The target is thioredoxin from a Lentisphaerota bacterium.

Target sequence: MASIKEWDVKSFEEATASGVALVDFFAVWCGPCKMMMSVLEEAVAEFDESQVKVGKINIDECRELAVQYGIRTIPTFILFKDGQVADKLIGVQSRKALTNMIAGALE

Starting minibinder sequence: GNMLEKVIKKFEELLKKMEKQGVSEESVKAAISIIRKIFKEYDLSDKQLKLILEIFEDHPDILFFLFEALLNGDTESLKEFIESIKAQ

This is the structural model for those sequences.
């Protein structure tokens, strides 16, 4: 069962380099980001750790990543497939939107 | 049915539980009026309203959080949630 890990720049680069990875860009002051944690947890529970690596990036602690990926609004969810950005969702999302995003990247 | 009215009904159901615990019908009506005014300010599409309803049905903890925030005079939490639904 996939779980959500908090990544720094190094672990983000390692996790997103290959395969399928989902990244939640957030900040601790962000109300909608906090609301989305339970939704994201339920969505990722439908998948195994071998299918998708899931992490979150605190934009205040990892500012270079926020700049690199143009994060202007949080939460922002970016899906990586084989080292490349494959999909992006901005703002509050349903559980189905998140599960469809992951499933769409899997074979 | 009217998607906005379905969303408002979710808040009404919580408010009716509070009425059963001693909150007046007048207070319930006032709270619903405030919630309705906030939602109308953003002029949400039916698609956006359907998303909100889906989230509230799947995650009643989010609905409860927004409701409790409102009761404590915090309308910003609801506005932030709606703005995140509209996010571009």
């Amino acid at each position: 069962m996939a779980s959500i890990k908090e990544w720094d720049v190094k672990s983000f680069e390692e996790a997103t380099a290959s395969g399928v990875a989902l990244v939640d860009f957030f900040a601790v002051w962000c109300g909608p980001c906090k609301m989305m944690m339970s939704v994201l947890e339920e969505a990722v529970a439908e998948f195994d750790e071998s299918q998708v690596k899931v992490g979150k990036i605190n934009i205040d602690e990892c500012r270079e990543l926020a700049v690199q990926y143009g994060i202007r609004t949080i939460p922002t969810f970016i899906l990586f497939k084989d080292g490349q950005v494959a999909d992006k969702l901005i703002g509050v999302q349903s559980r189905k939107a998140l599960t469809n995003m992951i499933a769409g990247a899997l074979e | 049915g009217n998607m906005l009215e379905k969303v408002i009904k979710k808040f009404e159901e919580l408010l009716k539980k509070m009425e059963k615990q001693g909150v007046s019908e007048e207070s319930v009506k006032a709270a619903i009026s405030i919630i309705r005014k906030i939602f109308k300010e953003y002029d949400l599409s039916d698609k956006q309203l359907k998303l909100i309803l889906e989230i509230f049905e799947d995650h009643p903890d989010i609905l409860f959080f927004l409701f409790e925030a409102l009761l404590n005079g915090d309308t910003e939490s609801l506005k932030e949630f709606i703005e995140s639904i509209k996010a571009q």

All structures and outcomes described here are computed predictions, and none is an experimental measurement.

## Trial 1: I85V

The swap I85V, in helix 5 of the binder, gives a better predicted binder than the starting design. Isoleucine rests against the target's V92, and valine keeps that nonpolar contact with one carbon fewer. The binder's I55 now reaches V92 as well, which suggests that the shorter side chain lets this target loop settle between helices 3 and 5. The variant becomes the template, the best design so far and the basis for further swaps.

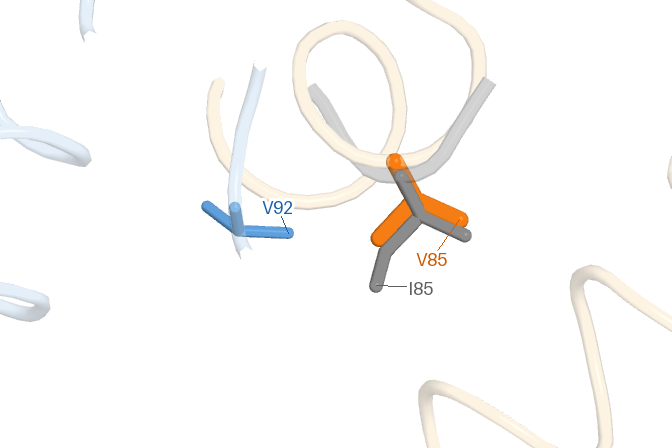
Close-up of I85V beside V92, with the old side chain in gray, the new one in orange and the target in blue. Throughout, dashed lines are the polar contacts of just the one model drawn; the text counts only contacts that most of the models share.

## Trial 2: L51H, D58Y and H59W

Together, L51H, D58Y and H59W are strongly disfavored by the calculation. In the template, L51 lies against the target's S94, D58 forms a salt bridge with its R95, and H59 hydrogen-bonds to its S38 and E42 while touching V39. The variant cannot be placed reliably on the target. Losing a charge pair and adding two bulky rings are plausible causes, but no swap can be singled out. The template stays.

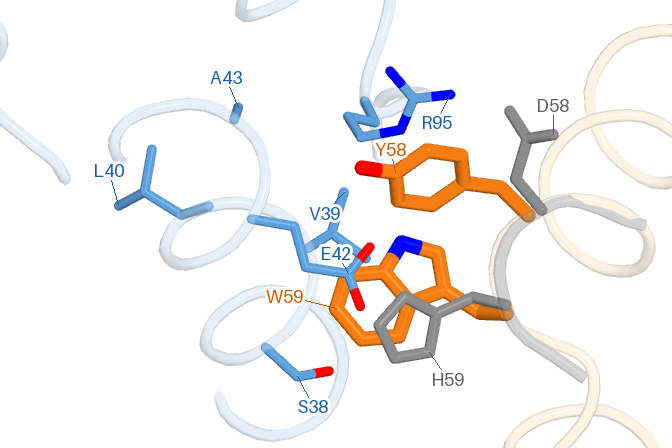
H59W and D58Y laid onto the earlier design's pose, near target residues S38, V39, E42 and R95.

## Trial 3: S77E

Predicted affinity is essentially unchanged by S77E, in helix 5. Serine only grazes the target's M35, and the longer glutamate brushes both G31 and M35. Neither offers a positive charge to pair with the carboxylate, which may be why the added reach brings nothing. The swap is not kept.

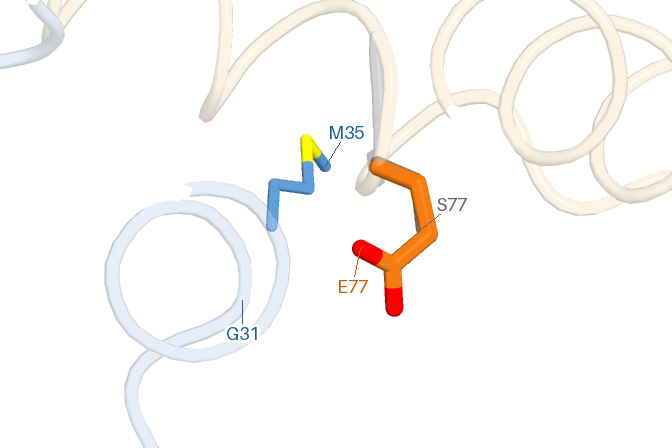
Close-up of S77E with G31 and M35 of the target.

## Trial 4: S33E

With S33E, the design is expected to bind about as well as the template. This position in helix 2 makes no lasting contact with the target as either serine or glutamate. Elsewhere, the binder's Q88 gains a hydrogen bond to the backbone of the target's V92, but no overall advantage follows. Serine is retained.

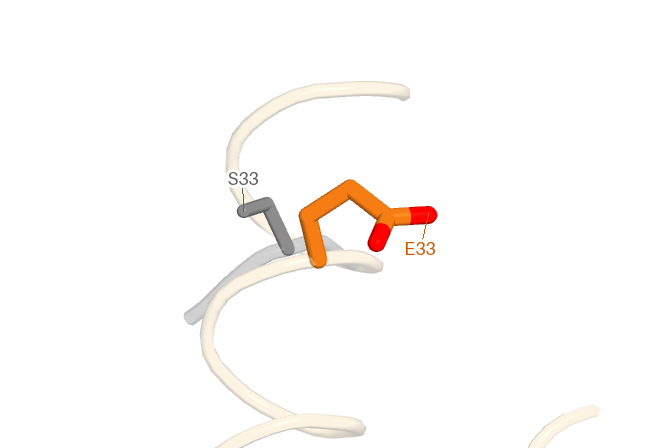
Close-up of S33E, with no target residue near enough to be drawn.

## Trial 5: D58N, H59F and E80D

The combination of D58N, H59F and E80D is a much poorer predicted binder, and it sits on the target in a different pose. N58 lacks the charge that paired D58 with the target's R95 and only skims R72. F59 leaves the target's S38, V39 and E42 for its W29, I59, R72 and I74, while D80 loses the contact that E80 makes with the target's P32.

The phenyl ring finds largely nonpolar neighbors, yet these apparently do not make up for the arrangement that is lost. All three swaps are dropped.

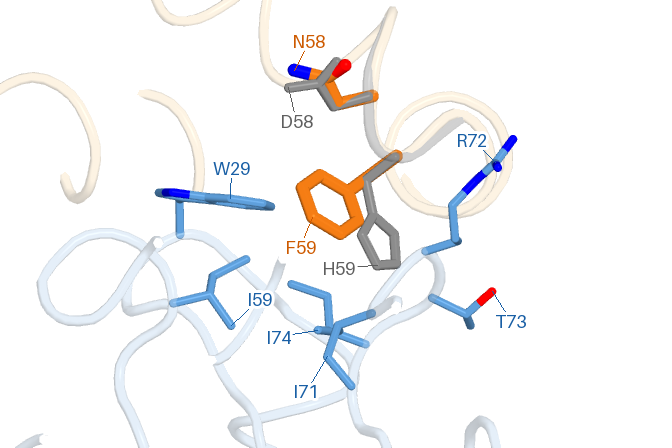
H59F and D58N, with the old binder laid onto the new pose, near target residues W29, I59, R72 and I74.

## Trial 6: I55V

Predicted affinity is higher with I55V, in helix 3. Isoleucine sits against the target's V92 and Q93, whereas valine makes only light contact with those two and S94. Meanwhile the binder's L51, one helical turn away, gains contact with V92 and Q93. A reasonable inference is that trimming position 55 lets the helix fit the target loop better as a whole, even though that residue itself touches less. The new template carries both V55 and V85.

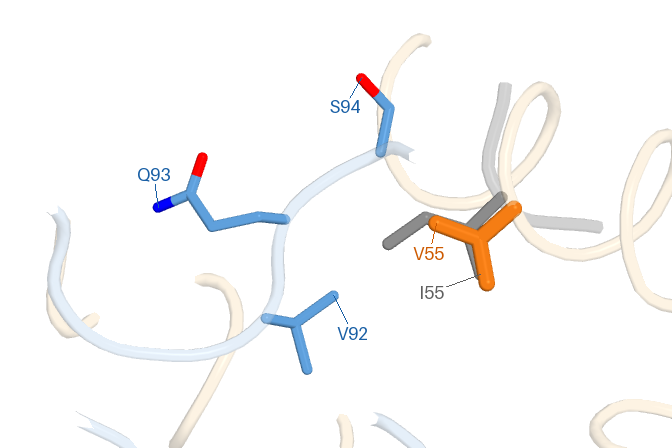
Close-up of I55V with target residues V92, Q93 and S94.

## Trial 7: K40N, H59E and I62H

A design bearing K40N, H59E and I62H is expected to be a far weaker binder, and no dependable pose emerges for it. K40, in helix 2, has no regular partner on the target. H59, in the loop after helix 3, lies against the target's V39 and E42, so a glutamate there could be repelled by E42. I62, in helix 4, covers the target's M35, where a polar histidine may be a poor substitute. These explanations cannot be separated, and the template stands.

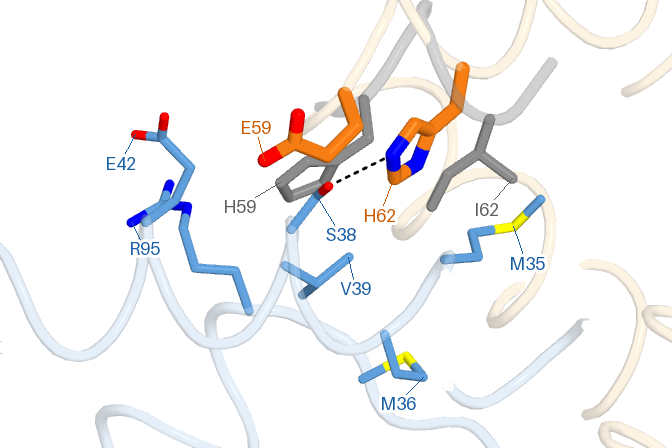
Close-up of I62H and H59E among target residues M35, M36, S38, V39, E42 and R95.

## Trial 8: S77E with V55 present

Tried on the template that now contains V55, S77E is neither favored nor disfavored by the calculation. As before, serine's faint contact with the target's M35 gives way to faint contacts with G31 and M35. The change in helix 3 has not made a charge useful here, and S77 remains.

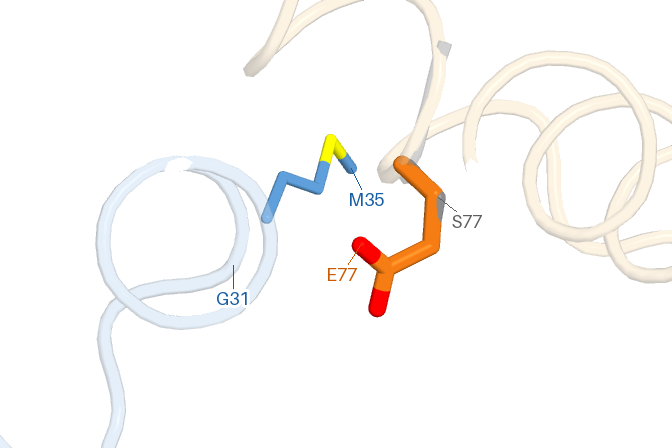
S77E shown beside the target's G31 and M35.

## Trial 9: E80S

The swap E80S, in helix 5, leaves predicted affinity about where it was. Both glutamate and serine lie against the target's P32. Proline has no charge to pair with, so this contact probably needs neither the carboxylate nor the full length of glutamate. The template keeps E80.

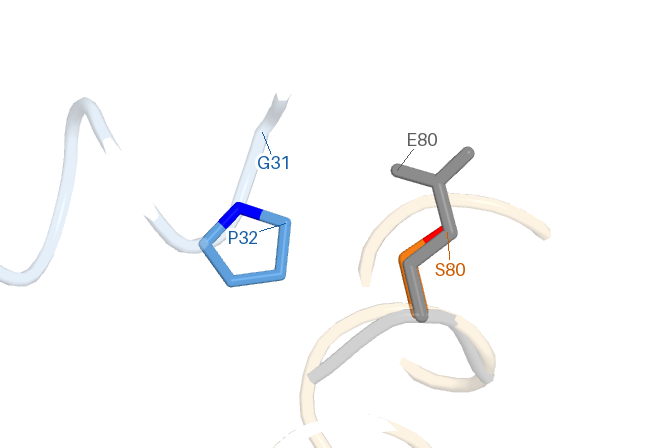
Close-up of E80S with target residues G31 and P32.

## Trial 10: S77M

S77M yields a predicted binder on a par with the template. Methionine turns serine's glancing contact with the target's M35 into a substantial one. Two flexible, nonpolar side chains should suit each other, and the contacts do not explain why no gain follows. The swap is set aside.

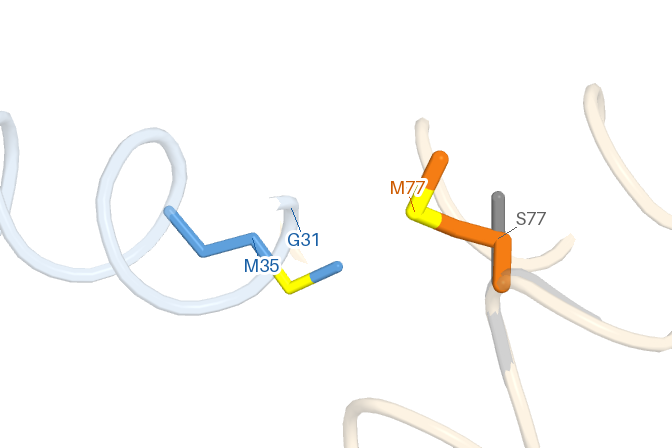
Close-up of S77M next to the target's G31 and M35.

## Trial 11: S77T

Expected binding strength holds steady with S77T. Threonine keeps a hydroxyl and adds a methyl group, but like serine it only just reaches the target's M35. With small polar, charged and nonpolar residues all faring alike, position 77 appears to be a tolerant spot on the rim of the interface. The template is unchanged.

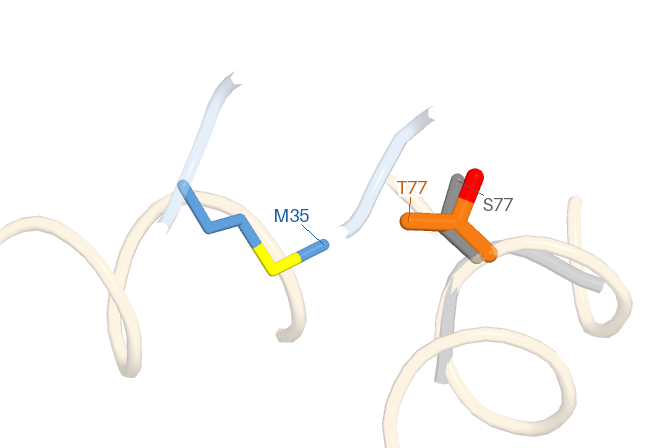
Close-up of S77T with M35 of the target.

## Trial 12: F81Y

Predicted affinity is far lower after F81Y, in helix 5. Phenylalanine spans the target's M35 and V92, and tyrosine touches the same pair, so the contacts alone do not account for the drop. The only chemical difference is a hydroxyl group. It may crowd a snug site, or be buried among nonpolar side chains where it gives up water without finding a hydrogen-bond partner. F81 stays in the template.

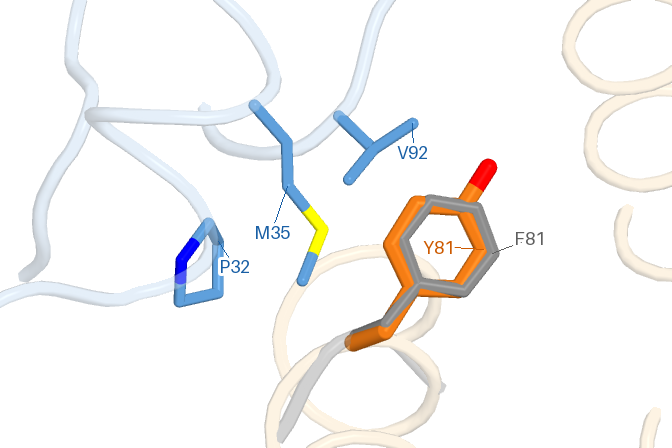
Close-up of F81Y among target residues P32, M35 and V92.

## Trial 13: E80K, S84N and Q88L

The calculation heavily disfavors E80K, S84N and Q88L as a set, and leaves the variant's placement uncertain. In the template, E80 and S84 both meet the target's P32. S84 also rests on the target's V92 and hydrogen-bonds to its backbone, through main chain as well as side chain. The binder's terminal Q88 hydrogen-bonds to the target's Q93 and to the backbone of I90 and V92.

Leucine has no side-chain group for such bonds, and asparagine may be too large for serine's place. Disruption of this network is a likely explanation, though a role for K80 cannot be excluded. None of the swaps is adopted.

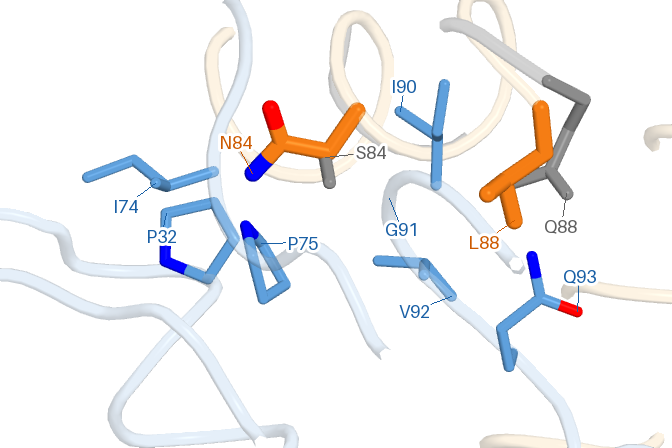
S84N and Q88L laid onto the earlier design's pose, near target residues P32, I90, V92 and Q93.

## Trial 14: L51W, I62R and F81L

Combining L51W, I62R and F81L makes a far poorer predicted binder, with no well-defined position on the target. The template's L51 runs along the target's V92, Q93 and S94, its I62 meets M35, and its F81 touches both M35 and V92. Tryptophan adds bulk, arginine brings a charge to a nonpolar patch, and leucine removes a broad aromatic face. Any of these could spoil the fit, and the template is left as it is.

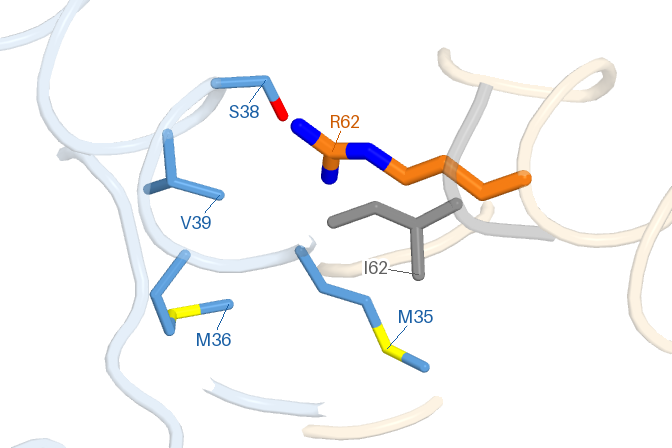
I62R laid onto the earlier design's pose, beside target residues M35, M36, S38 and V39.

## Trial 15: E54L, V85M and Q88I

With E54L, V85M and Q88I, predicted affinity is much lower, and the modelled complex is too uncertain to interpret. In the template, E54 of helix 3 lies against the target's S94, V85 against its V92, and Q88 hydrogen-bonds to its I90, V92 and Q93. Methionine lengthens a side chain whose shortening helped earlier, while the other two swaps remove polar groups beside the same stretch of the target. Crowding or lost hydrogen bonds may be responsible. The variant is discarded.

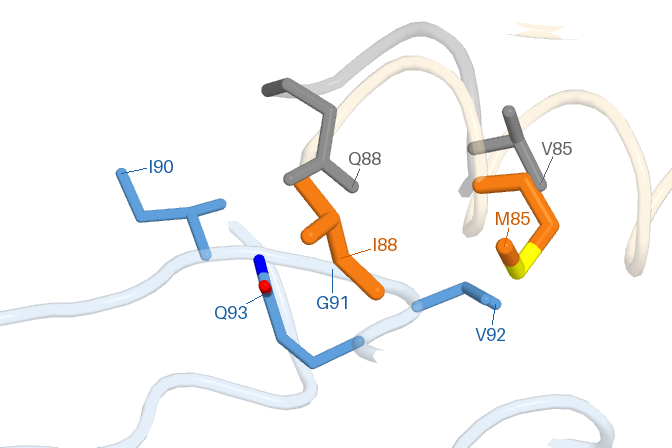
Q88I and V85M laid onto the earlier design's pose, with target residues I90, G91, V92 and Q93.

## Trial 16: F11I, D58E and H59N

The variant with F11I, D58E and H59N is expected to be a stronger binder than the template. By this stage D58, in helix 3, no longer holds its salt bridge and merely brushes the target's E42 and R95. E58 lies against the target's S94 and R95 and hydrogen-bonds to the backbone of R95 and K96, and its own backbone also bonds to R95. These two residues begin a target helix, where exposed amide groups typically welcome a carboxylate, and glutamate's extra carbon may supply the necessary reach.

N59 only skims the target's V39, E42 and R95, whereas H59 sat firmly against the first two. Position 11, in helix 1, has no steady contact before or after. The binder's V55 gains a firmer contact with the target's S94, and L51 loses its contact with V92. The new bonds offer the most direct explanation, but no variant tests D58E alone. All three swaps enter the template.

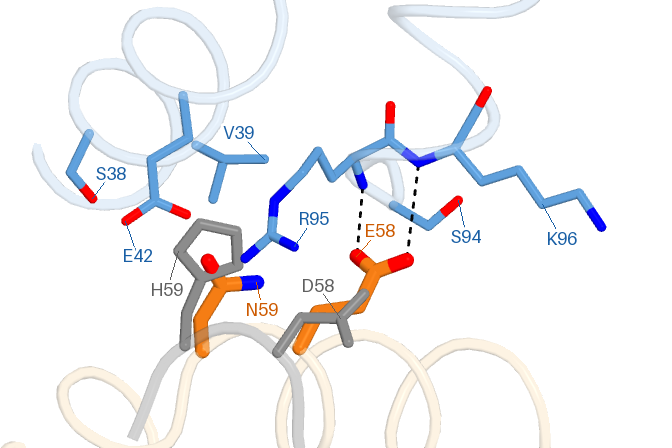
Close-up of D58E and H59N with target residues V39, E42, S94, R95 and K96.

## Trial 17: N2S

N2S makes no appreciable difference to predicted affinity. Neither asparagine nor serine engages the target from this position at the start of helix 1, so exchanging one small polar residue for another has little to act on. The template keeps N2.

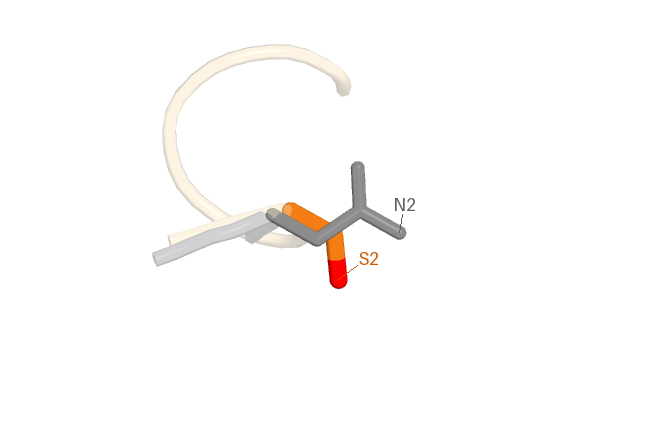
Close-up of N2S, with no target residue close enough to appear.

## The final design and what the target wants

The best design is the template from trial 16, which carries F11I, I55V, D58E, H59N and I85V. It is a far better predicted binder than the starting design, and its interface is modelled with confidence.

Final sequence: GNMLEKVIKKIEELLKKMEKQGVSEESVKAAISIIRKIFKEYDLSDKQLKLILEVFEENPDILFFLFEALLNGDTESLKEFIESVKAQ

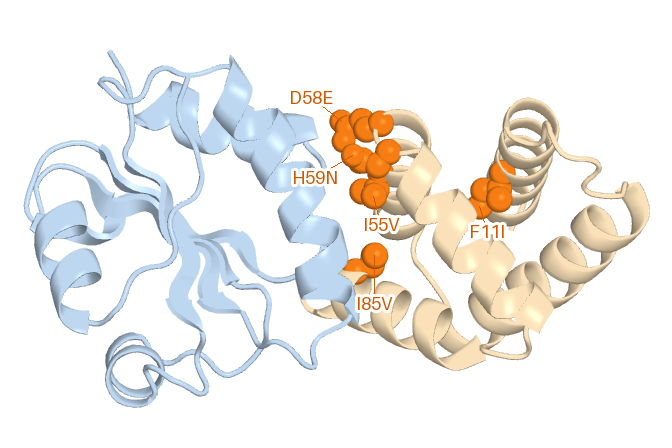
The whole final complex, with the target in pale blue, the binder in pale orange and the side chains that differ from the start as orange spheres.

The predictions favor a closely fitted nonpolar surface over the target's M35 and V92. The binder's I62, F65 and L66 gather around M35, and F81 links it to V92. Phenylalanine is clearly preferred to tyrosine at position 81. Along the target's loop from V92 to S94, compact side chains do well: valine is favored over isoleucine at both 55 and 85, with L51 and E54 completing the contact with S94.

Around this core, the favored design uses polar side chains that reach the target's backbone. The small S84 bonds to V92, and E58, which arrived together with N59 and I11, bonds to R95 and K96. Binder positions 2, 33 and 77 tolerate the swaps tried without gaining from them, and position 80 accepts serine in place of glutamate beside the target's P32.

The clearest thing to avoid is a hydroxyl on the ring at position 81. The calculation also disfavors combinations that include large rings at 51, 58 or 59, glutamate at 59, polar or charged residues at 62, longer side chains at 84 or 85, or a nonpolar residue at 88, although each of these warnings rests on swaps made in groups.